Interviewer: This site on the metal ABC transporter ATPase from Pseudomonas mixes exposed hydrophobic side chains with hydroxyl groups, backbone groups and arginines. A binder has to cover the greasy parts while compensating the polar ones for the water they lose. We start from a 67-residue minibinder.

The target sequence: MNLHRLTELAVKGEIRELQLLSLEGGFYLARVKLDHAEMTLLGDDAKPLRIRSTTHLRDLLQRVPPFPCVLVQQCVHDEMCGVREGPIGALRVPFTLDSSV

The starting binder: QPDEKISFEDAIKAFLKRLKQTIYIIENPENYDLDDPEQEKLYYEDIAYAFDDLYEIVYVYYKANYA

A model of the two together, with the target as the first chain:
């Protein structure tokens, strides 16, 4: 999904959680969880949007209704990261999109 | 929705992982073309963004457990 579609779903209250997945070099990808699906947030080039920080995400979504967010930090070089669906022993840091946080 | 609380151990691990990335960015300016003003801006922005995340991790732990 792109930012436009993310905004539409956020307005409808359909977003369960956004996960920032840590990549090498300190960038993130966003995995968006819905009731029955998980989708990657895409840029204008239809490739995964590279998010540079939680502050960068807040700037991208500053006009979007807030929804639950979490930083998920796992080693992307670890082949064991893909053994099961979802993070196994992953580091989860919940955060909010509110500018006052 | 996961519990908002993060354990102390997990908070420390998340902080240290991001801190290592921050040090790597600072120590490796050659990963950017600093003769290009846009690349110089990205270099300093990535450092500032990394510090924001370090603050966020500590603050989220503090808020969940003490505030």
């Amino acid at each position: 999904m792109n930012l436009h579609r993310l905004t539409e779903l956020a307005v409808k209250g359909e977003i369960r959680e956004l996960q920032l997945l840590s990549l090498e070099g300190g960038f993130y990808l966003a995995r968006v969880k819905l009731d029955h699906a998980e989708m990657t947030l895409l840029g204008d080039d239809a490739k995964p949007l590279r998010i540079r920080s939680t502050t960068h995400l807040r700037d991208l979504l500053q006009r979007v209704p807030p929804f639950p967010c979490v930083l998920v930090q796992q080693c992307v070089h670890d082949e064991m990261c893909g053994v099961r669906e979802g993070p196994i022993g992953a580091l989860r840091v919940p955060f909010t999109l509110d500018s006052s946080v | 929705q996961p519990d908002e609380k993060i354990s102390f151990e997990d908070a420390i691990k998340a902080f240290l992982k991001r801190l290592k990335q921050t040090i790597y960015i600072i120590e490796n300016p050659e990963n950017y073309d600093l003769d290009d003003p846009e690349q110089e801006k990205l270099y300093y922005e990535d450092i500032a963004y990394a510090f924001d995340d370090l603050y966020e991790i500590v603050y989220v732990y503090y808020k969940a457990n003490y505030a």

How are its variants compared?

Designer: Each trial makes one mutation in the binder and is compared with the parent sequence, the best design so far. All structures and binding effects are computed, not measured.

Interviewer: What does Lys17Ile do in the first helix?

Designer: It is predicted to improve binding. Lysine lies against target Gln73 and hydrogen-bonds to the Gln74 backbone. Isoleucine gives up that bond but touches target Gln73 and Cys75, while binder Ile57 gains contact with target Leu71. Nonpolar packing seems worth the trade, and Ile17 is carried forward.

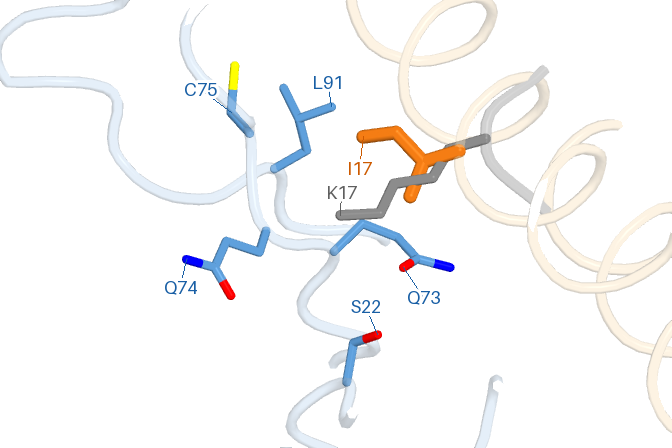
Lys17Ile near target Gln73, Gln74 and Cys75, with the old side chain gray, the new one orange and target residues blue. Dashes in these pictures mark polar contacts in a single prediction; only those that persist from model to model count as bonds in the text.

Interviewer: And Tyr49Trp, in the second helix?

Designer: Predicted binding is reduced. Both rings rest against target Arg52, Ser53, Thr55 and His56, and binder Leu42 now reaches that arginine too. The contacts don't explain the loss, though the larger ring may fit less comfortably.

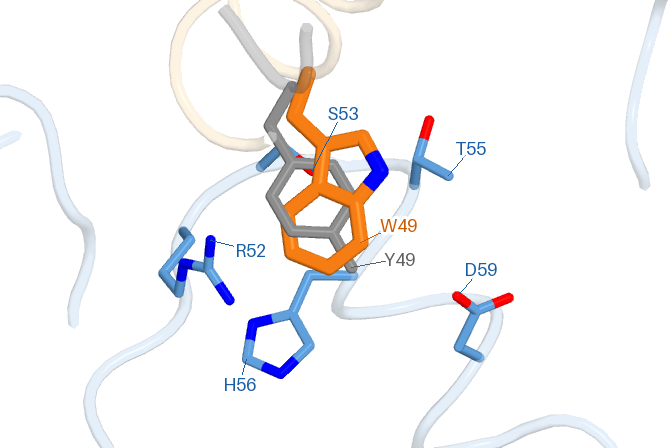
Tyr49Trp beside target Arg52, Ser53, Thr55 and His56.

Interviewer: What about Asp52Ala, a turn further along?

Designer: That is a predicted loss. Aspartate packs against target Thr55 and hydrogen-bonds to it, whereas alanine only grazes it. Binder Ala14 also loses contact with target Leu91. The threonine hydroxyl probably benefits from a polar partner.

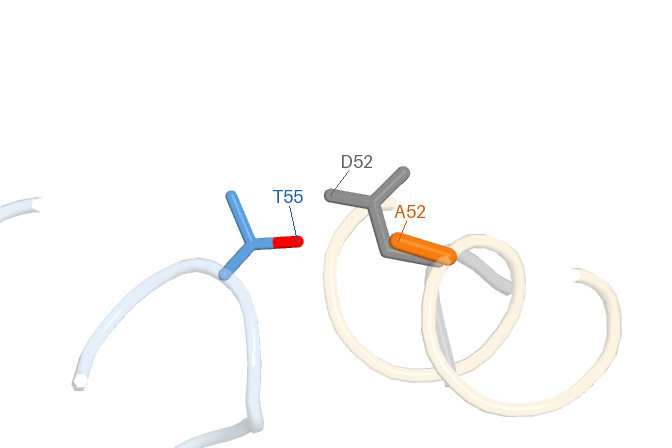
Asp52Ala beside target Thr55.

Interviewer: How does Tyr59Ser fare, late in that helix?

Designer: Predicted binding is essentially unchanged. Neither the tyrosine of the parent sequence nor the serine holds a consistent contact with the target, so there seems little to lose. Tyr59 stays.

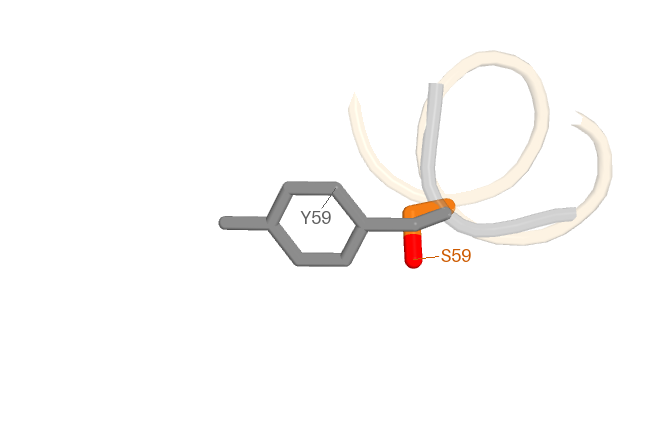
Tyr59Ser, with no target residue near enough to draw.

Interviewer: Back at position 49, what happens with Tyr49Gln?

Designer: The variant is far less likely to bind, by the model. The ring that covers target Arg52, Ser53, Thr55 and His56 is gone, and the binder can't be placed reliably. Together with the tryptophan trial, this suggests a need for an aromatic ring of about tyrosine's size.

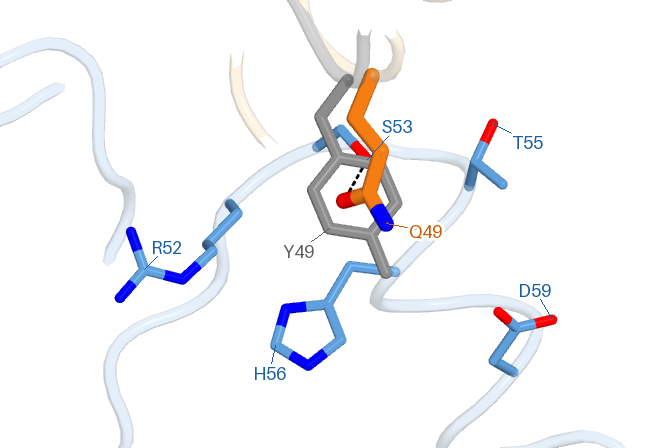
Tyr49Gln with target Arg52, Ser53, Thr55 and His56.

Interviewer: And Asp53Ala, in the middle of the second helix?

Designer: The predicted effect is strongly negative. Aspartate hydrogen-bonds to target Tyr28 and to both the side chain and backbone of Thr54. A methyl group can't accept those bonds, which may be why no convincing complex emerges.

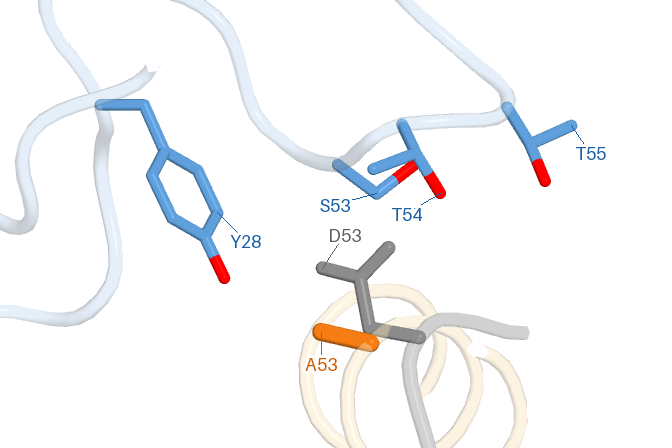
Asp53Ala with target Tyr28, Ser53 and Thr54.

Interviewer: What comes of Glu56Leu, one turn on?

Designer: A predicted gain. Glutamate forms a salt bridge with target Arg58 and leans on Phe95. Leucine drops the bridge, keeps Phe95 and adds target Thr54, against which binder Asp53 now packs as well. This spot appears to value hydrophobic bulk over charge pairing. Leu56 joins the parent sequence.

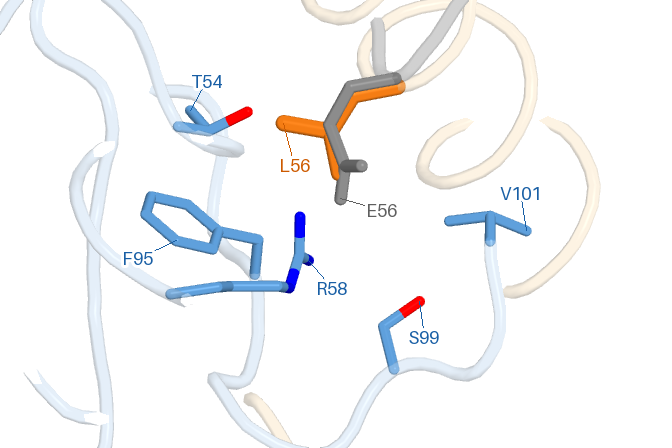
Glu56Leu among target Thr54, Arg58 and Phe95.

Interviewer: What about Gln1Pro, at the N-terminus?

Designer: The predicted effect is about neutral. Glutamine has no lasting target contact, and proline just brushes target Glu17, Arg92 and Pro94. Binder Pro2 picks up target Pro68, while binder Tyr59 loses a contact with target Val101 that the current parent sequence has. These changes may cancel, and the mutation isn't kept.

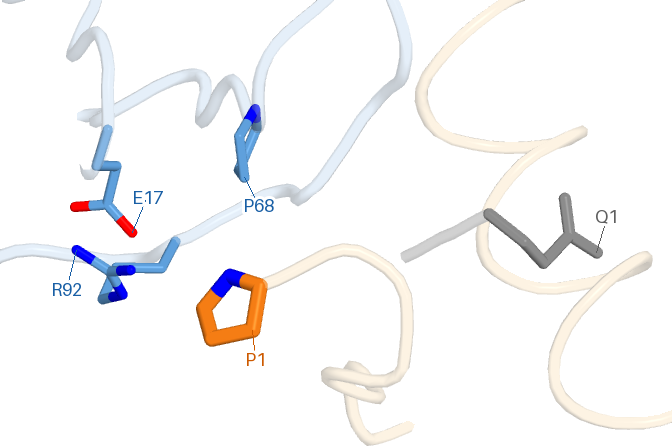
Gln1Pro near target Glu17, Pro68 and Arg92, with the old binder superimposed on the new pose.

Interviewer: And Glu45Asp, early in the second helix?

Designer: It is predicted to impair binding. Glutamate makes a salt bridge with target Arg52. Aspartate has the same charge but is a methylene shorter, and apparently can't reach. Binder Leu42 gains contact with the arginine without making up the difference.

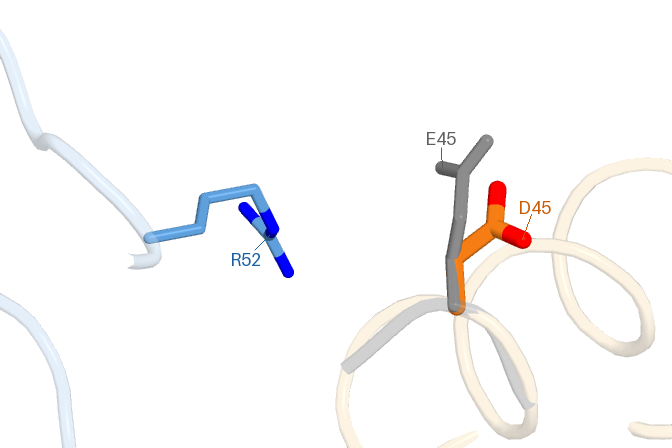
Glu45Asp beside target Arg52.

Interviewer: How does Asp53Phe compare?

Designer: It brings a large predicted loss. Phenylalanine can't replace the hydrogen bonds to target Tyr28 and Thr54, and the binder's placement becomes uncertain. Since small and large nonpolar side chains both fare badly, the carboxylate's bonding is probably what matters.

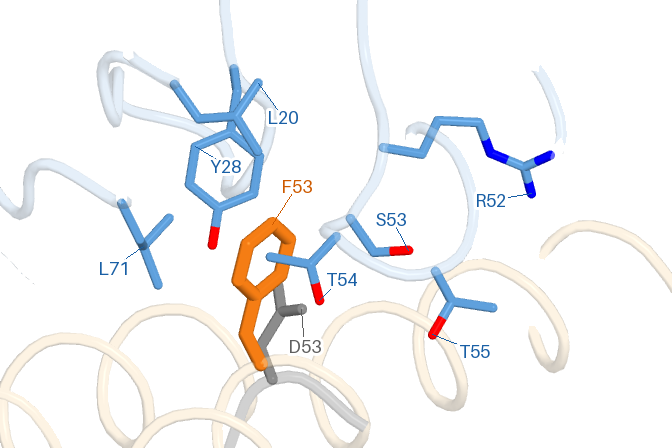
Asp53Phe superimposed on the earlier design's pose, near target Tyr28, Ser53 and Thr54.

Interviewer: In the first helix, what does Asp10Glu do?

Designer: It leaves predicted binding about the same. Either acid rests against target Leu91, so the extra methylene seems tolerated but adds nothing. Asp10 remains.

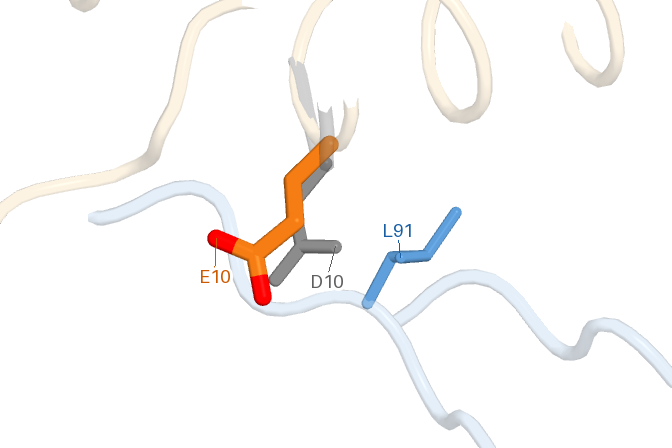
Asp10Glu beside target Leu91.

Interviewer: And Asp10Trp?

Designer: Predicted binding is sharply reduced. Aspartate sits against target Leu91, but with tryptophan there is no trustworthy arrangement to read contacts from. The indole may be too bulky, even beside a hydrophobic neighbor.

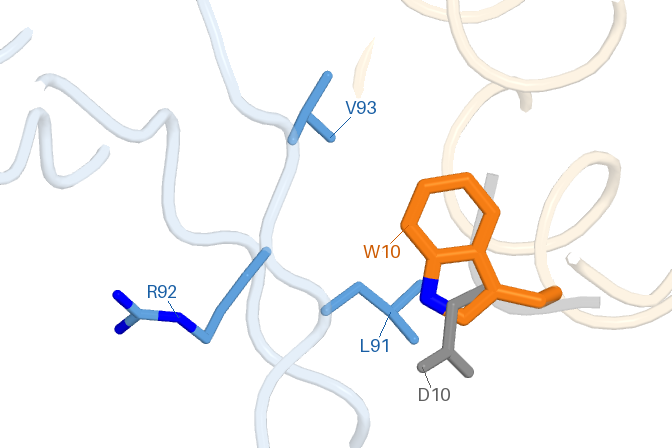
Asp10Trp with target Leu91, Arg92 and Val93.

Interviewer: Returning to the N-terminus, what about Gln1Ser?

Designer: This variant is more likely to bind, by the model. Where glutamine has no settled contact, serine lightly skims target Glu17, Pro68, Arg92 and Pro94. Proline makes similar glancing contacts without benefit, so they don't explain the gain. Ser1 is carried forward.

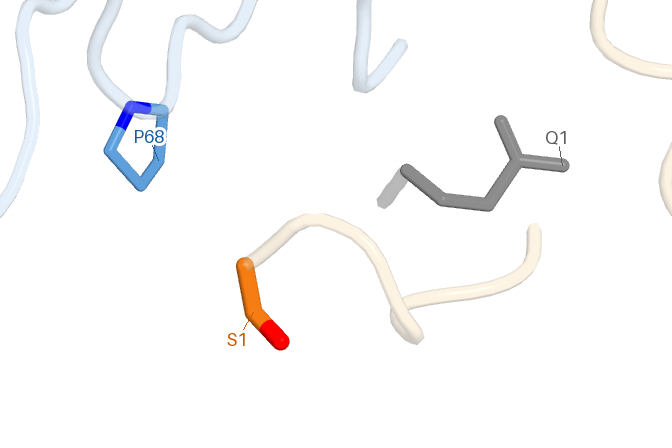
Gln1Ser near target Pro68, with the old binder superimposed on the new pose.

Interviewer: What happens with Leu56Ala in the second helix?

Designer: It is predicted to impair binding severely. Leucine lies against target Thr54 and Phe95, while alanine maintains no target contact. Even glutamate reaches Phe95, so the position seems to need a side chain long enough to get there, preferably a nonpolar one.

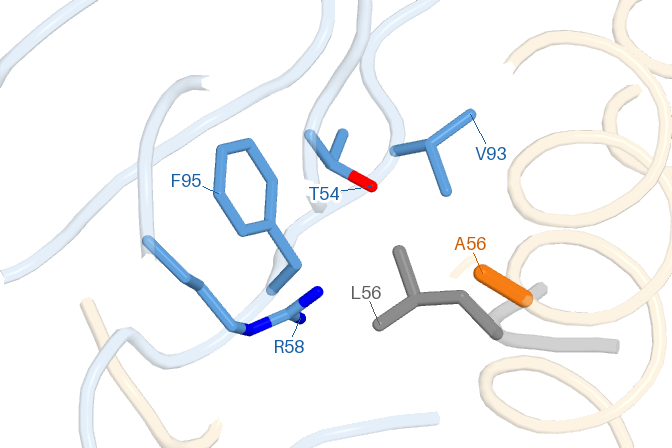
Leu56Ala with target Thr54, Arg58, Val93 and Phe95.

Interviewer: And Arg18Tyr, in the first helix?

Designer: The predicted effect is negative. Tyrosine preserves the packing and hydrogen bonding with target Tyr28, but not arginine's bonds to the backbone of target Gly26 and Arg52. Binder Gln21, Tyr24 and Ile57 also lose touch with target Gly26, Gly25 and Leu71, respectively. Arginine's branched donor group probably ties these loops to the binder in a way a hydroxyl can't.

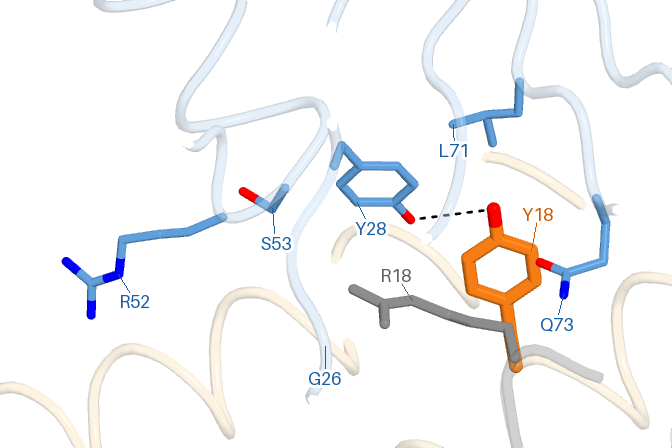
Arg18Tyr among target Gly26, Tyr28 and Arg52.

Interviewer: How about Ile6Lys, in the N-terminal loop?

Designer: The predicted loss is large. Isoleucine packs against target Val93, whereas lysine finds no stable partner. Binder Glu4 also loses its salt bridge to target Arg92, its packing against Pro94 and its proximity to the like-charged Glu17. Replacing a hydrophobic anchor with a charge plausibly loosens the loop.

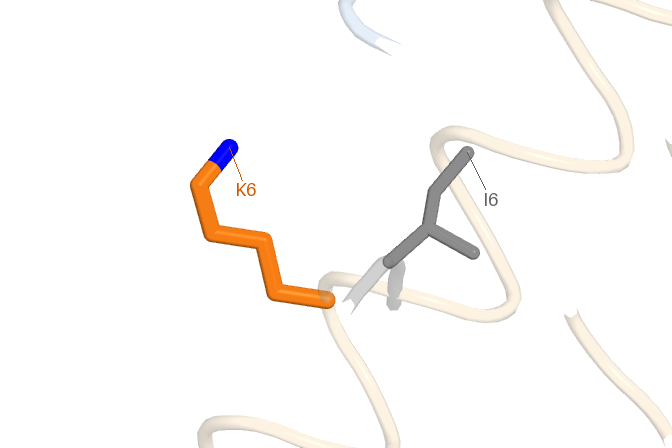
Ile6Lys, with the old binder superimposed on the new pose and no target residue near enough to draw.

Interviewer: Which design ranks highest overall?

Designer: The one carrying Gln1Ser, Lys17Ile and Glu56Leu. Its predicted binding is greatly improved over the start, and its interface is modelled with confidence.

Its sequence: SPDEKISFEDAIKAFLIRLKQTIYIIENPENYDLDDPEQEKLYYEDIAYAFDDLYLIVYVYYKANYA

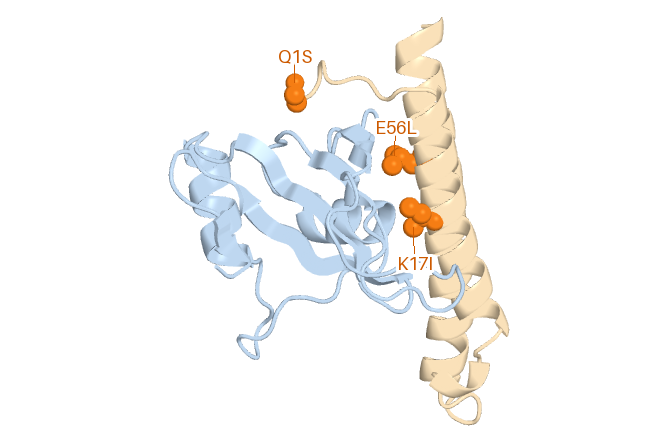
The whole final complex, with the target pale blue, the binder pale orange and the side chains of binder Ser1, Ile17 and Leu56 as orange spheres.

Interviewer: So what does this target want from a binder?

Designer: The predictions favor a closely matched polar center. Binder Asp53 accepts hydrogen bonds from target Tyr28 and Thr54, binder Asp52 pairs with target Thr55, and binder Arg18 donates to the target's loop backbones. Target Arg52 is best met by an acid of glutamate's length at binder position 45 and a tyrosine at 49.

Around that center, they favor aliphatic side chains: binder Leu56 against target Phe95, binder Ile6 against target Val93, and binder Ile17 against target Gln73. Serine is preferred at binder position 1, for unclear reasons.

In the binder, they argue against nonpolar replacements at 52 or 53, shortening 45 or 56, glutamine or tryptophan at 49, tyrosine at 18, tryptophan at 10 and lysine at 6.